# A nanobody against a Chlamydiota acylphosphatase

This site on a Chlamydiota acylphosphatase poses a problem of mixed chemistry. Hydrophobic side chains on a loop and two helices lie among arginines, glutamates and exposed backbone groups. A binder has to cover the nonpolar surface without burying polar groups that have no partner.

Target sequence: MHDEATYFLFRGRVQGVFFRATAKEIADRAGIKGFVRNLPGGEVELLAQGTQAQRAKLEKELLSAFCCTLVKKESRPLERSFDGFKIEF

Starting nanobody: DVQLVESGGGLVQPGGSLRLSCAASGDTFSSLDLGWYRQAPGKQRELVATIAINGNTWYADSVKGRFTISRDNAKNTVYLQMNSLRPEDTAVYYCNAQESIGYSITKDYWGQGTLVTVSS

Computed backbone of the complex, before any changes:
């Protein structure tokens, strides 16, 4: 196993800002696969498939750039194949 | 509605500096998060820097330490100070604002772009 997936749930000022766009830019540059999606309750969920270092970089940059908290962080087995990193709706 | 107008682009030598401005119309500027994108010929548009209403910033790794984004709410303007410019920074730079309209709807506003050319 070379890559793993982590599920993140962010709360705070994360919708209607550059959160999803920033996540995608970081992920595309790092080669991270997965998705980011706004949830109806105002949170943002993010699934990152990549190495531990890649996933940690994404987490660190988002937490430092936005006024938010990480309310869930869970390791996930590789559940599906992703073709890159996408903003989902 | 918001209109964005970029300015400050031009031709500069490697190692030089430019300051881009993005003036926003209307009185909603202080409630917007703003970002700069760039697009070089034949490449995908990339997000370069963002600034939130609370002043928090983010920079792409390719520009971190060289570019600084700032905002002046009194002037309804966001700036991108670009130092230590390199030929790979050559691109059309776009100002973008995002506004949430309801929890599931986001409206994008784009400027026309301003060209930055870094060449010997």
């Amino acid at each position: 196993m070379h890559d793993e997936a982590t599920y993140f749930l962010f709360r705070g000022r994360v919708q209607g800002v550059f959160f999803r766009a920033t996540a995608k830019e970081i992920a595309d540059r790092a080669g991270i696969k997965g998705f980011v999606r706004n949830l109806p309750g105002g949170e943002v969920e993010l699934l990152a498939q990549g190495t531990q270092a890649q996933r940690a970089k994404l987490e660190k940059e988002l937490l430092s750039a936005f006024c938010c908290t990480l309310v869930k962080k869970e390791s996930r087995p590789l559940e599906r194949s992703f073709d890159g990193f996408k903003i989902e709706f | 509605d918001v209109q964005l107008v970029e300015s400050g682009g031009g031709l500069v030598q490697p190692g030089g500096s430019l300051r881009l401005s993005c003036a926003a119309s209307g009185d909603t500027f202080s409630s917007l998060d703003l970002g700069w994108y760039r697009q070089a010929p034949g490449k995908q548009r990339e997000l370069v820097a963002t600034i939130a209403i609370n002043g928090n910033t983010w920079y792409a790794d390719s520009v971190k330490g060289r570019f600084t984004i700032s905002r002046d709410n009194a002037k309804n303007t966001v700036y991108l100070q670009m130092n230590s410019l390199r030929p790979e920074d050559t691109a059309v730079y776009y100002c973008n604002a995002q506004e949430s309209i309801g929890y599931s709807i986001t409206k994008d506003y784009w400027g026309q772009g301003t060209l930055v050319t870094v060449s010997s």

Residues are numbered sequentially along each chain, with no antibody numbering scheme. Every structure here, and every gain, loss or tie in binding, is a computational estimate rather than a measurement. Each step edits the working design, the best binder so far, and is compared with it.

At the outset, the target's loop residue F18 is surrounded by the binder's D33, Y37, L47, T50, N96 and Q98. The binder's L47 and W58 face the target's helices, while CDR3 reaches the target's R20 and P40.

## The central contacts and the rim

Step 1 is W58M, which on this prediction would make binding much weaker. The binder's W58, in CDR2, lies across the target's helical residues T22, E25, I26 and A65 and donates a hydrogen bond to E61. With methionine, no reliable pose emerges. A slender, flexible chain probably cannot replace the broad indole ring, and it has no NH to offer.

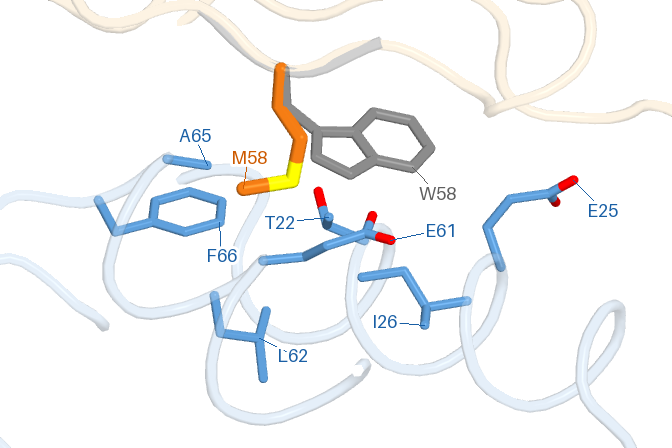
W58M is laid onto the earlier design's pose near target T22, E25, I26, E61 and A65, with the old side chain gray, the new one orange and target residues blue. Here and below, any dashes link polar atoms that lie close in one sampled model; a bond that most other predictions lack is treated as absent in the text.

Step 2 swaps in Y103I, and the binder is predicted to end up binding about as well as the working design. In CDR3, the tyrosine rests against the target's P40, whereas isoleucine only grazes Q15 and P40. The aromatic contact seems to contribute little, and the edit is not kept.

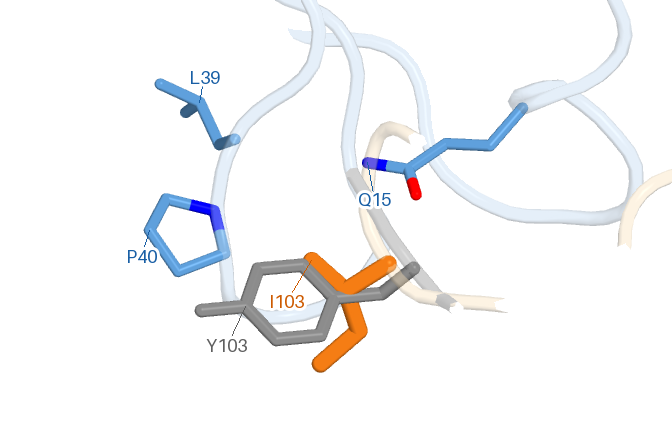
Y103I is shown beside target Q15, L39 and P40.

Step 3, T50M, is flagged by the calculation as probably far looser than the working design. The short CDR2 threonine sits directly against the target's F18, and the methionine variant cannot be placed with confidence. The likely explanation is that a longer chain takes up room the ring needs.

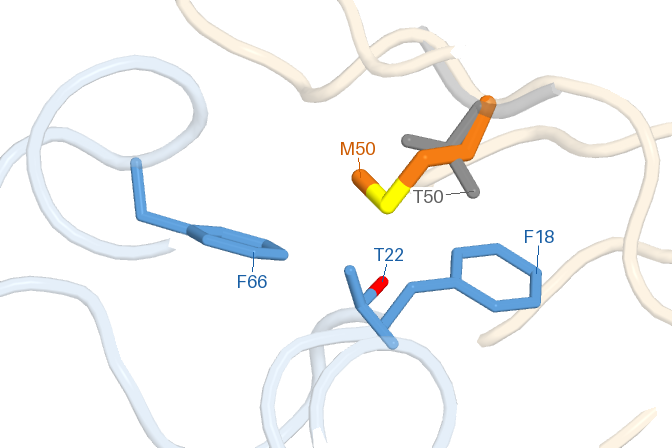
T50M is laid onto the earlier design's pose near target F18, T22 and F66.

## CDR1 and the target's R13–F18 loop

In step 4, the binder bearing S31R+D33N is predicted to hold the target less well than the working design. Both positions are in CDR1. S31 has no steady contact, while D33 forms a salt bridge with the target's R13 and touches V17 and F18. The pair removes a negative charge and adds a positive one near that arginine. The pose becomes uncertain, and neither edit can be blamed alone.

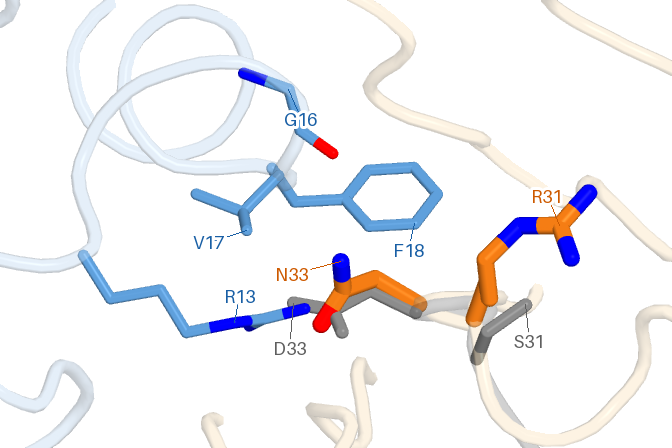
S31R+D33N is laid onto the earlier design's pose near target R13, G16, V17 and F18.

Step 5 builds G35L+N56M from the working design, and this variant is the weaker predicted binder by a wide margin. The binder's G35, in CDR1, just reaches the target's F18, and N56, in CDR2, skims the target's S64 to C67. No dependable complex is found with the two hydrophobic replacements. Leucine may crowd F18, although an effect of the methionine cannot be excluded.

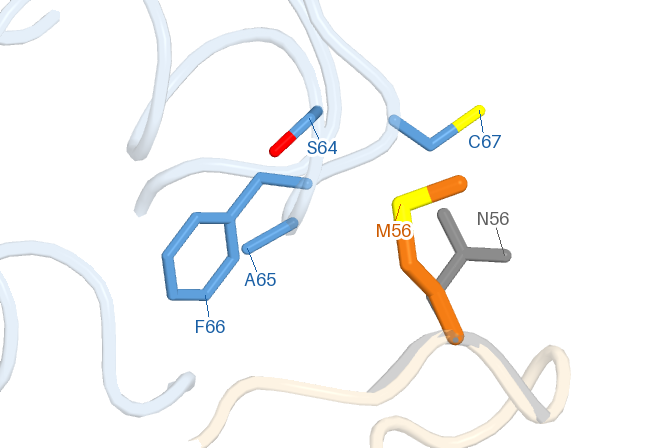
N56M is laid onto the earlier design's pose beside target S64, A65, F66 and C67.

Step 6 combines D33P+Y103R, which on this prediction would weaken binding. Proline removes the carboxylate that pairs with the target's R13 and constrains the CDR1 backbone, while arginine puts a charge where tyrosine meets the target's P40. Either could matter, and without a settled pose the contacts cannot distinguish them.

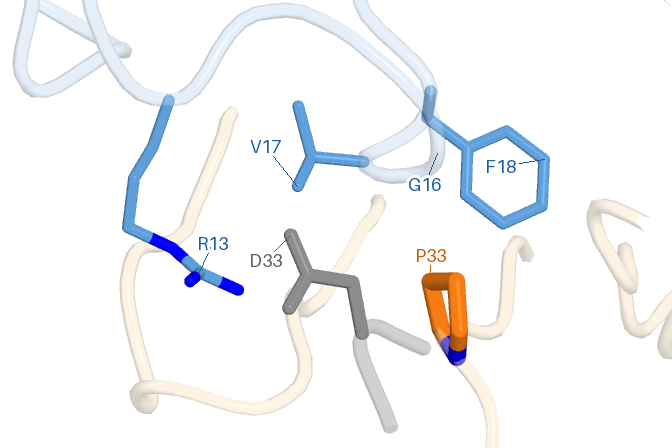
D33P is shown with target R13, G16, V17 and F18.

Step 7 swaps in D33E alone, and the binder again ends up weaker in the prediction. Glutamate keeps the charge that aspartate presents to the target's R13, yet the complex is no longer well defined. Charge alone is apparently insufficient, and the extra methylene may fit poorly beside the target's V17 and F18. The starting sequence remains the working design.

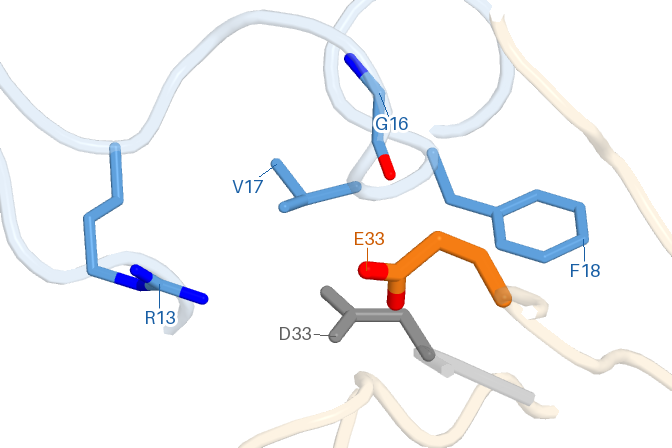
D33E is shown with target R13, G16, V17 and F18.

## CDR2 and CDR3 along the target's loops

Step 8, A52Q+Q98E, is flagged as probably tighter than the working design in the model. In CDR2, A52 hardly reaches the target's R13. Glutamine hydrogen-bonds to that arginine and to the backbone of A65, and lies against F66. In CDR3, E98 keeps the contact that Q98 makes with the target's F18 and adds a hydrogen bond to its backbone, although the binder's Y37 loses touch with F18. Both new side chains find polar partners, which plausibly explains the gain, but their shares are unknown. Both are carried forward.

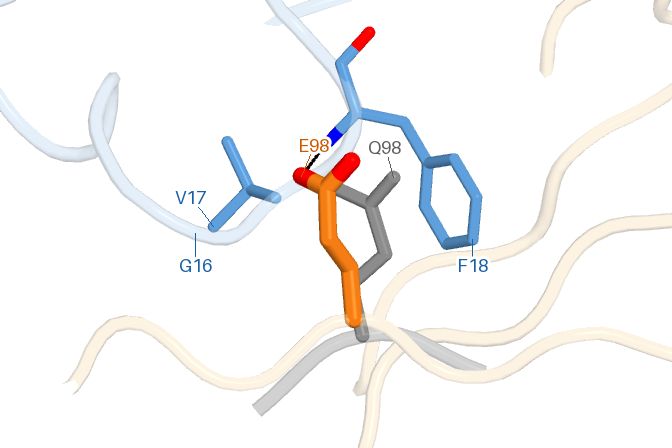
Q98E is shown beside target G16, V17 and F18.

In step 9, the binder bearing Y103G is predicted to hold the target better than the working design. By now Y103 lies against the target's N38, L39 and P40, with a backbone hydrogen bond to N38. Glycine makes no steady contact, but the neighbouring S104 takes over the bond to N38. The binder's E98 also gives up its bond to the target's F18 backbone, gaining a salt bridge with R20 and contact with G16. Removing the ring seems to let CDR3 settle differently, which isoleucine, still bulky, may not allow. Y103G joins the working design.

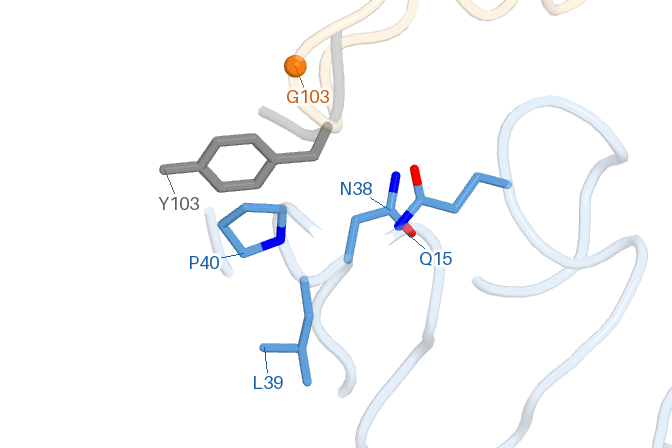
Y103G is shown with target Q15, N38, L39 and P40.

## The surroundings of the target's V17 and F18

Step 10 builds D33E+A97F from the working design and yields the weaker predicted binder of the two. E33 retains the salt bridge to the target's R13 and the contact with V17, but no longer meets F18. At CDR3 position 97, phenylalanine only brushes F18, as alanine does. The binder's Q52 meanwhile trades its bond to R13 for one to the V17 backbone. The result agrees with the effect of D33E alone, though the added ring may also carry a cost.

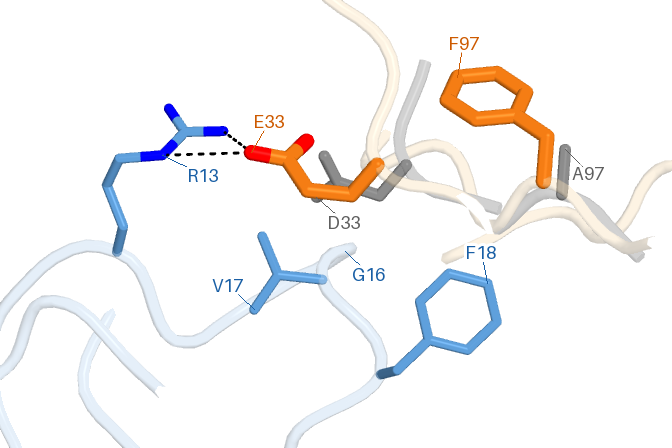
D33E+A97F is shown with target R13, G16, V17 and F18.

Step 11 is Q52L, which on this prediction would make binding weaker. Leucine touches the target's V17 and F66 but cannot reproduce glutamine's hydrogen bonds to R13 and the A65 backbone. The binder's E98 also loses its contacts with the target's R20 and G16, returning to the F18 backbone. Because this edit stands alone, it suggests that position 52 benefits from a polar tip as well as from reach.

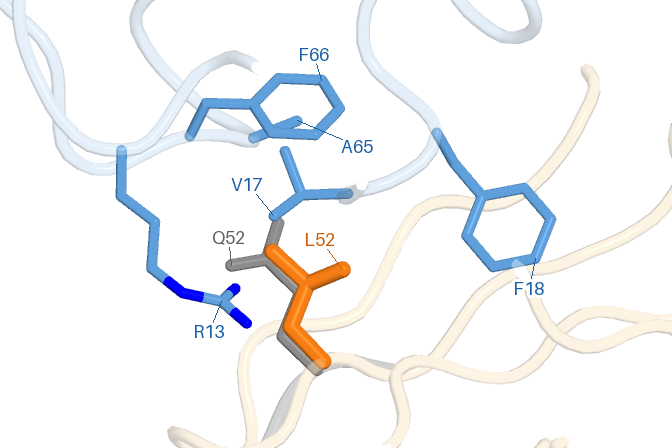
Q52L is shown among target R13, V17, F18, A65 and F66.

Step 12 swaps in D33R+A97W, and the binder ends up far weaker by the calculation. Arginine replaces the salt-bridge partner of the target's R13 with a long side chain of like charge, and tryptophan adds bulk where alanine scarcely meets F18. No credible pose results. Repulsion and crowding are both plausible, and the pair does not separate them.

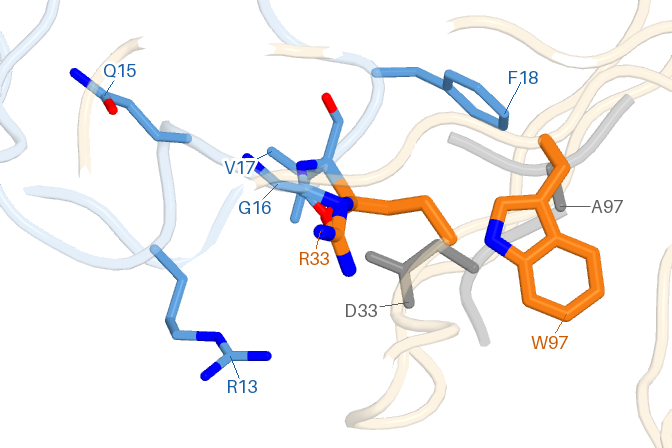
D33R+A97W is shown with target R13, Q15, G16, V17 and F18.

Step 13, G35F, is flagged as probably much looser than the working design in the model. The binder's glycine lies at the edge of contact with the target's F18, and a ring in its place leaves the binding mode unresolved. Together with the leucine variant of step 5, this suggests that the absence of a side chain here makes room for F18.

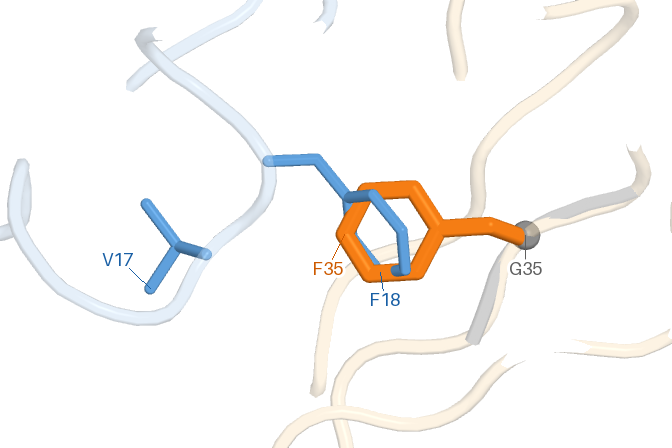
G35F is laid onto the earlier design's pose beside target V17 and F18.

## CDR3 and the neighbourhood of the target's R13

In step 14, the binder bearing S104G is predicted to hold the target better than the working design. Serine touches the target's N38 and L39 and hydrogen-bonds to N38 through its backbone. Glycine keeps only the backbone bond. The contacts do not explain the gain, though a second glycine may let CDR3 make that bond with less strain. The edit is kept.

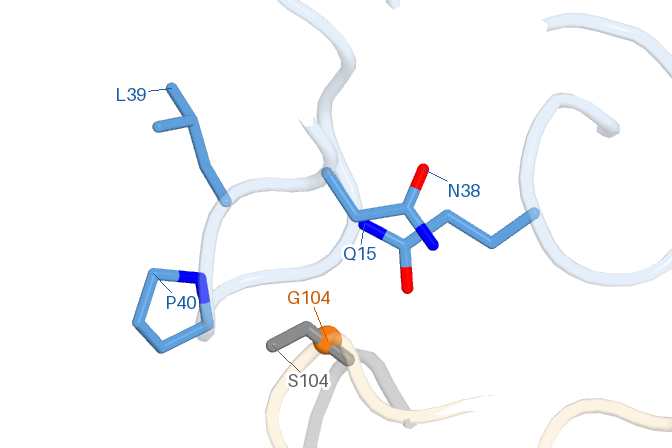
S104G is shown with target Q15, N38, L39 and P40.

Step 15 builds D33A from the working design, and this variant is the stronger predicted binder. Alanine gives up the salt bridge to the target's R13 but still touches V17 and F18. The binder's Q52 moves its backbone bond from the target's A65 to V17, E98 gains one to F18, and I53 draws away from R13.

The salt bridge is therefore dispensable, at least in this background. A methyl group may suit the nonpolar surroundings better than a carboxylate that must shed water. Every other replacement tried here is larger than alanine and accompanies a predicted loss, though mostly alongside a second edit. D33A is carried forward.

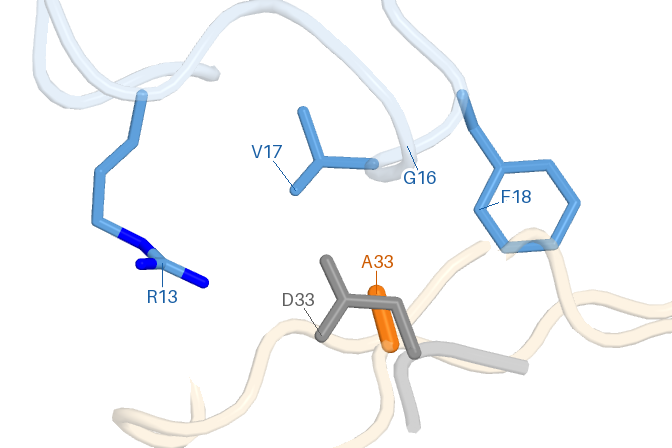
D33A is shown with target R13, G16, V17 and F18.

Step 16 combines S100P+G104N, which on this prediction would weaken binding. Proline shifts the contact at CDR3 position 100 from the target's Q15 to G16. N104 keeps the backbone bond to the target's N38, adds a bond to that residue's backbone, and touches N38, L39 and P40. These added contacts do not account for a loss. Both edits restrict the loop's backbone, which may be the cost, and neither is kept.

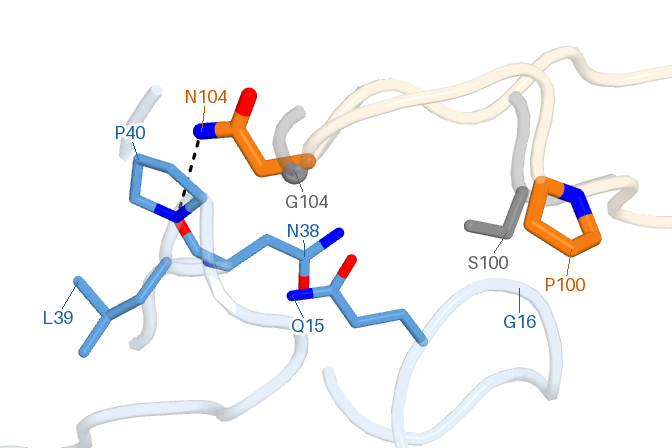
S100P+G104N is shown with target Q15, G16, N38, L39 and P40.

Step 17 swaps in I53S+T106V, and the binder ends up stronger in the prediction. In CDR2, isoleucine only grazes the target's R13, whereas serine hydrogen-bonds to it. In CDR3, valine gives up threonine's hydrogen bond to the target's R20 and rests against G16. The binder's Q52 returns its backbone bond from the target's V17 to A65, while making nonpolar contact with V17. A small polar partner for R13 and a nonpolar cover for G16 are both reasonable sources of the gain. The edits are kept together, with neither credited alone.

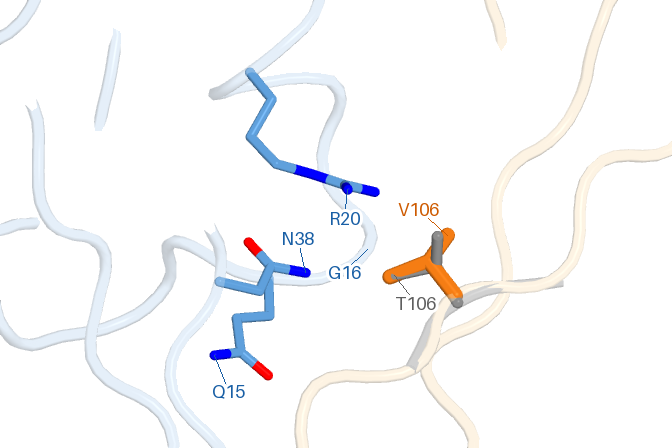
T106V is shown with target Q15, G16, R20 and N38.

## The assembled interface

The best design overall is that of step 17, carrying D33A+A52Q+I53S+Q98E+Y103G+S104G+T106V. It is predicted to bind far better than the starting nanobody, and its interface is modelled with confidence.

Final sequence: DVQLVESGGGLVQPGGSLRLSCAASGDTFSSLALGWYRQAPGKQRELVATIQSNGNTWYADSVKGRFTISRDNAKNTVYLQMNSLRPEDTAVYYCNAEESIGGGIVKDYWGQGTLVTVSS

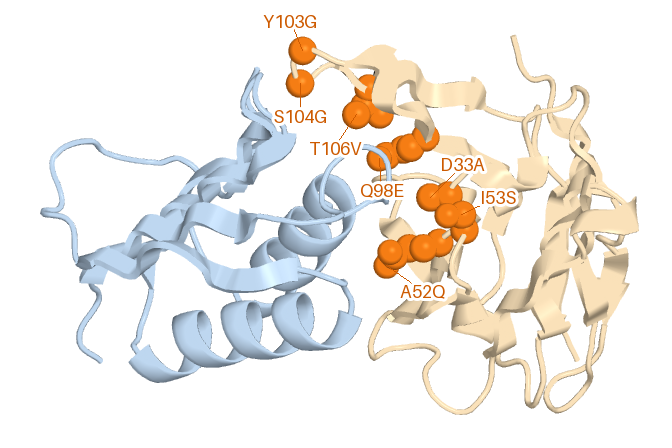
The whole final complex is shown with the target pale blue, the binder pale orange and side chains that differ from the start as orange spheres.

## What the target wants from a binder

The predictions favor a close but uncrowded fit around the target's F18, formed by the binder's A33, L47, T50, N96 and E98. They favor small side chains at binder positions 33 and 50, and glycine at 35. Against the target's helices they favor the broad ring of W58. L47 and the salt bridge from binder D61 to target K57 also persist there, though neither is tested by an edit.

Around this core, the favored side chains are polar where the target offers a partner. Glutamine at binder position 52 bonds to the target's A65 backbone while touching V17 and F66. Serine at 53 meets R13, and glutamate at 98 bonds to the V17 and F18 backbone, although the support for these two, as for valine at 106 against G16, comes only from paired edits. Near the target's N38, the predictions favor glycines at binder positions 103 and 104, with the backbone making the contact.

They disfavor added bulk beside F18, a slimmer replacement for W58 such as methionine, and a purely hydrophobic side chain at position 52. They also caution against preserving a salt bridge or adding contacts for their own sake, since several of the predicted gains come from removing a side-chain interaction.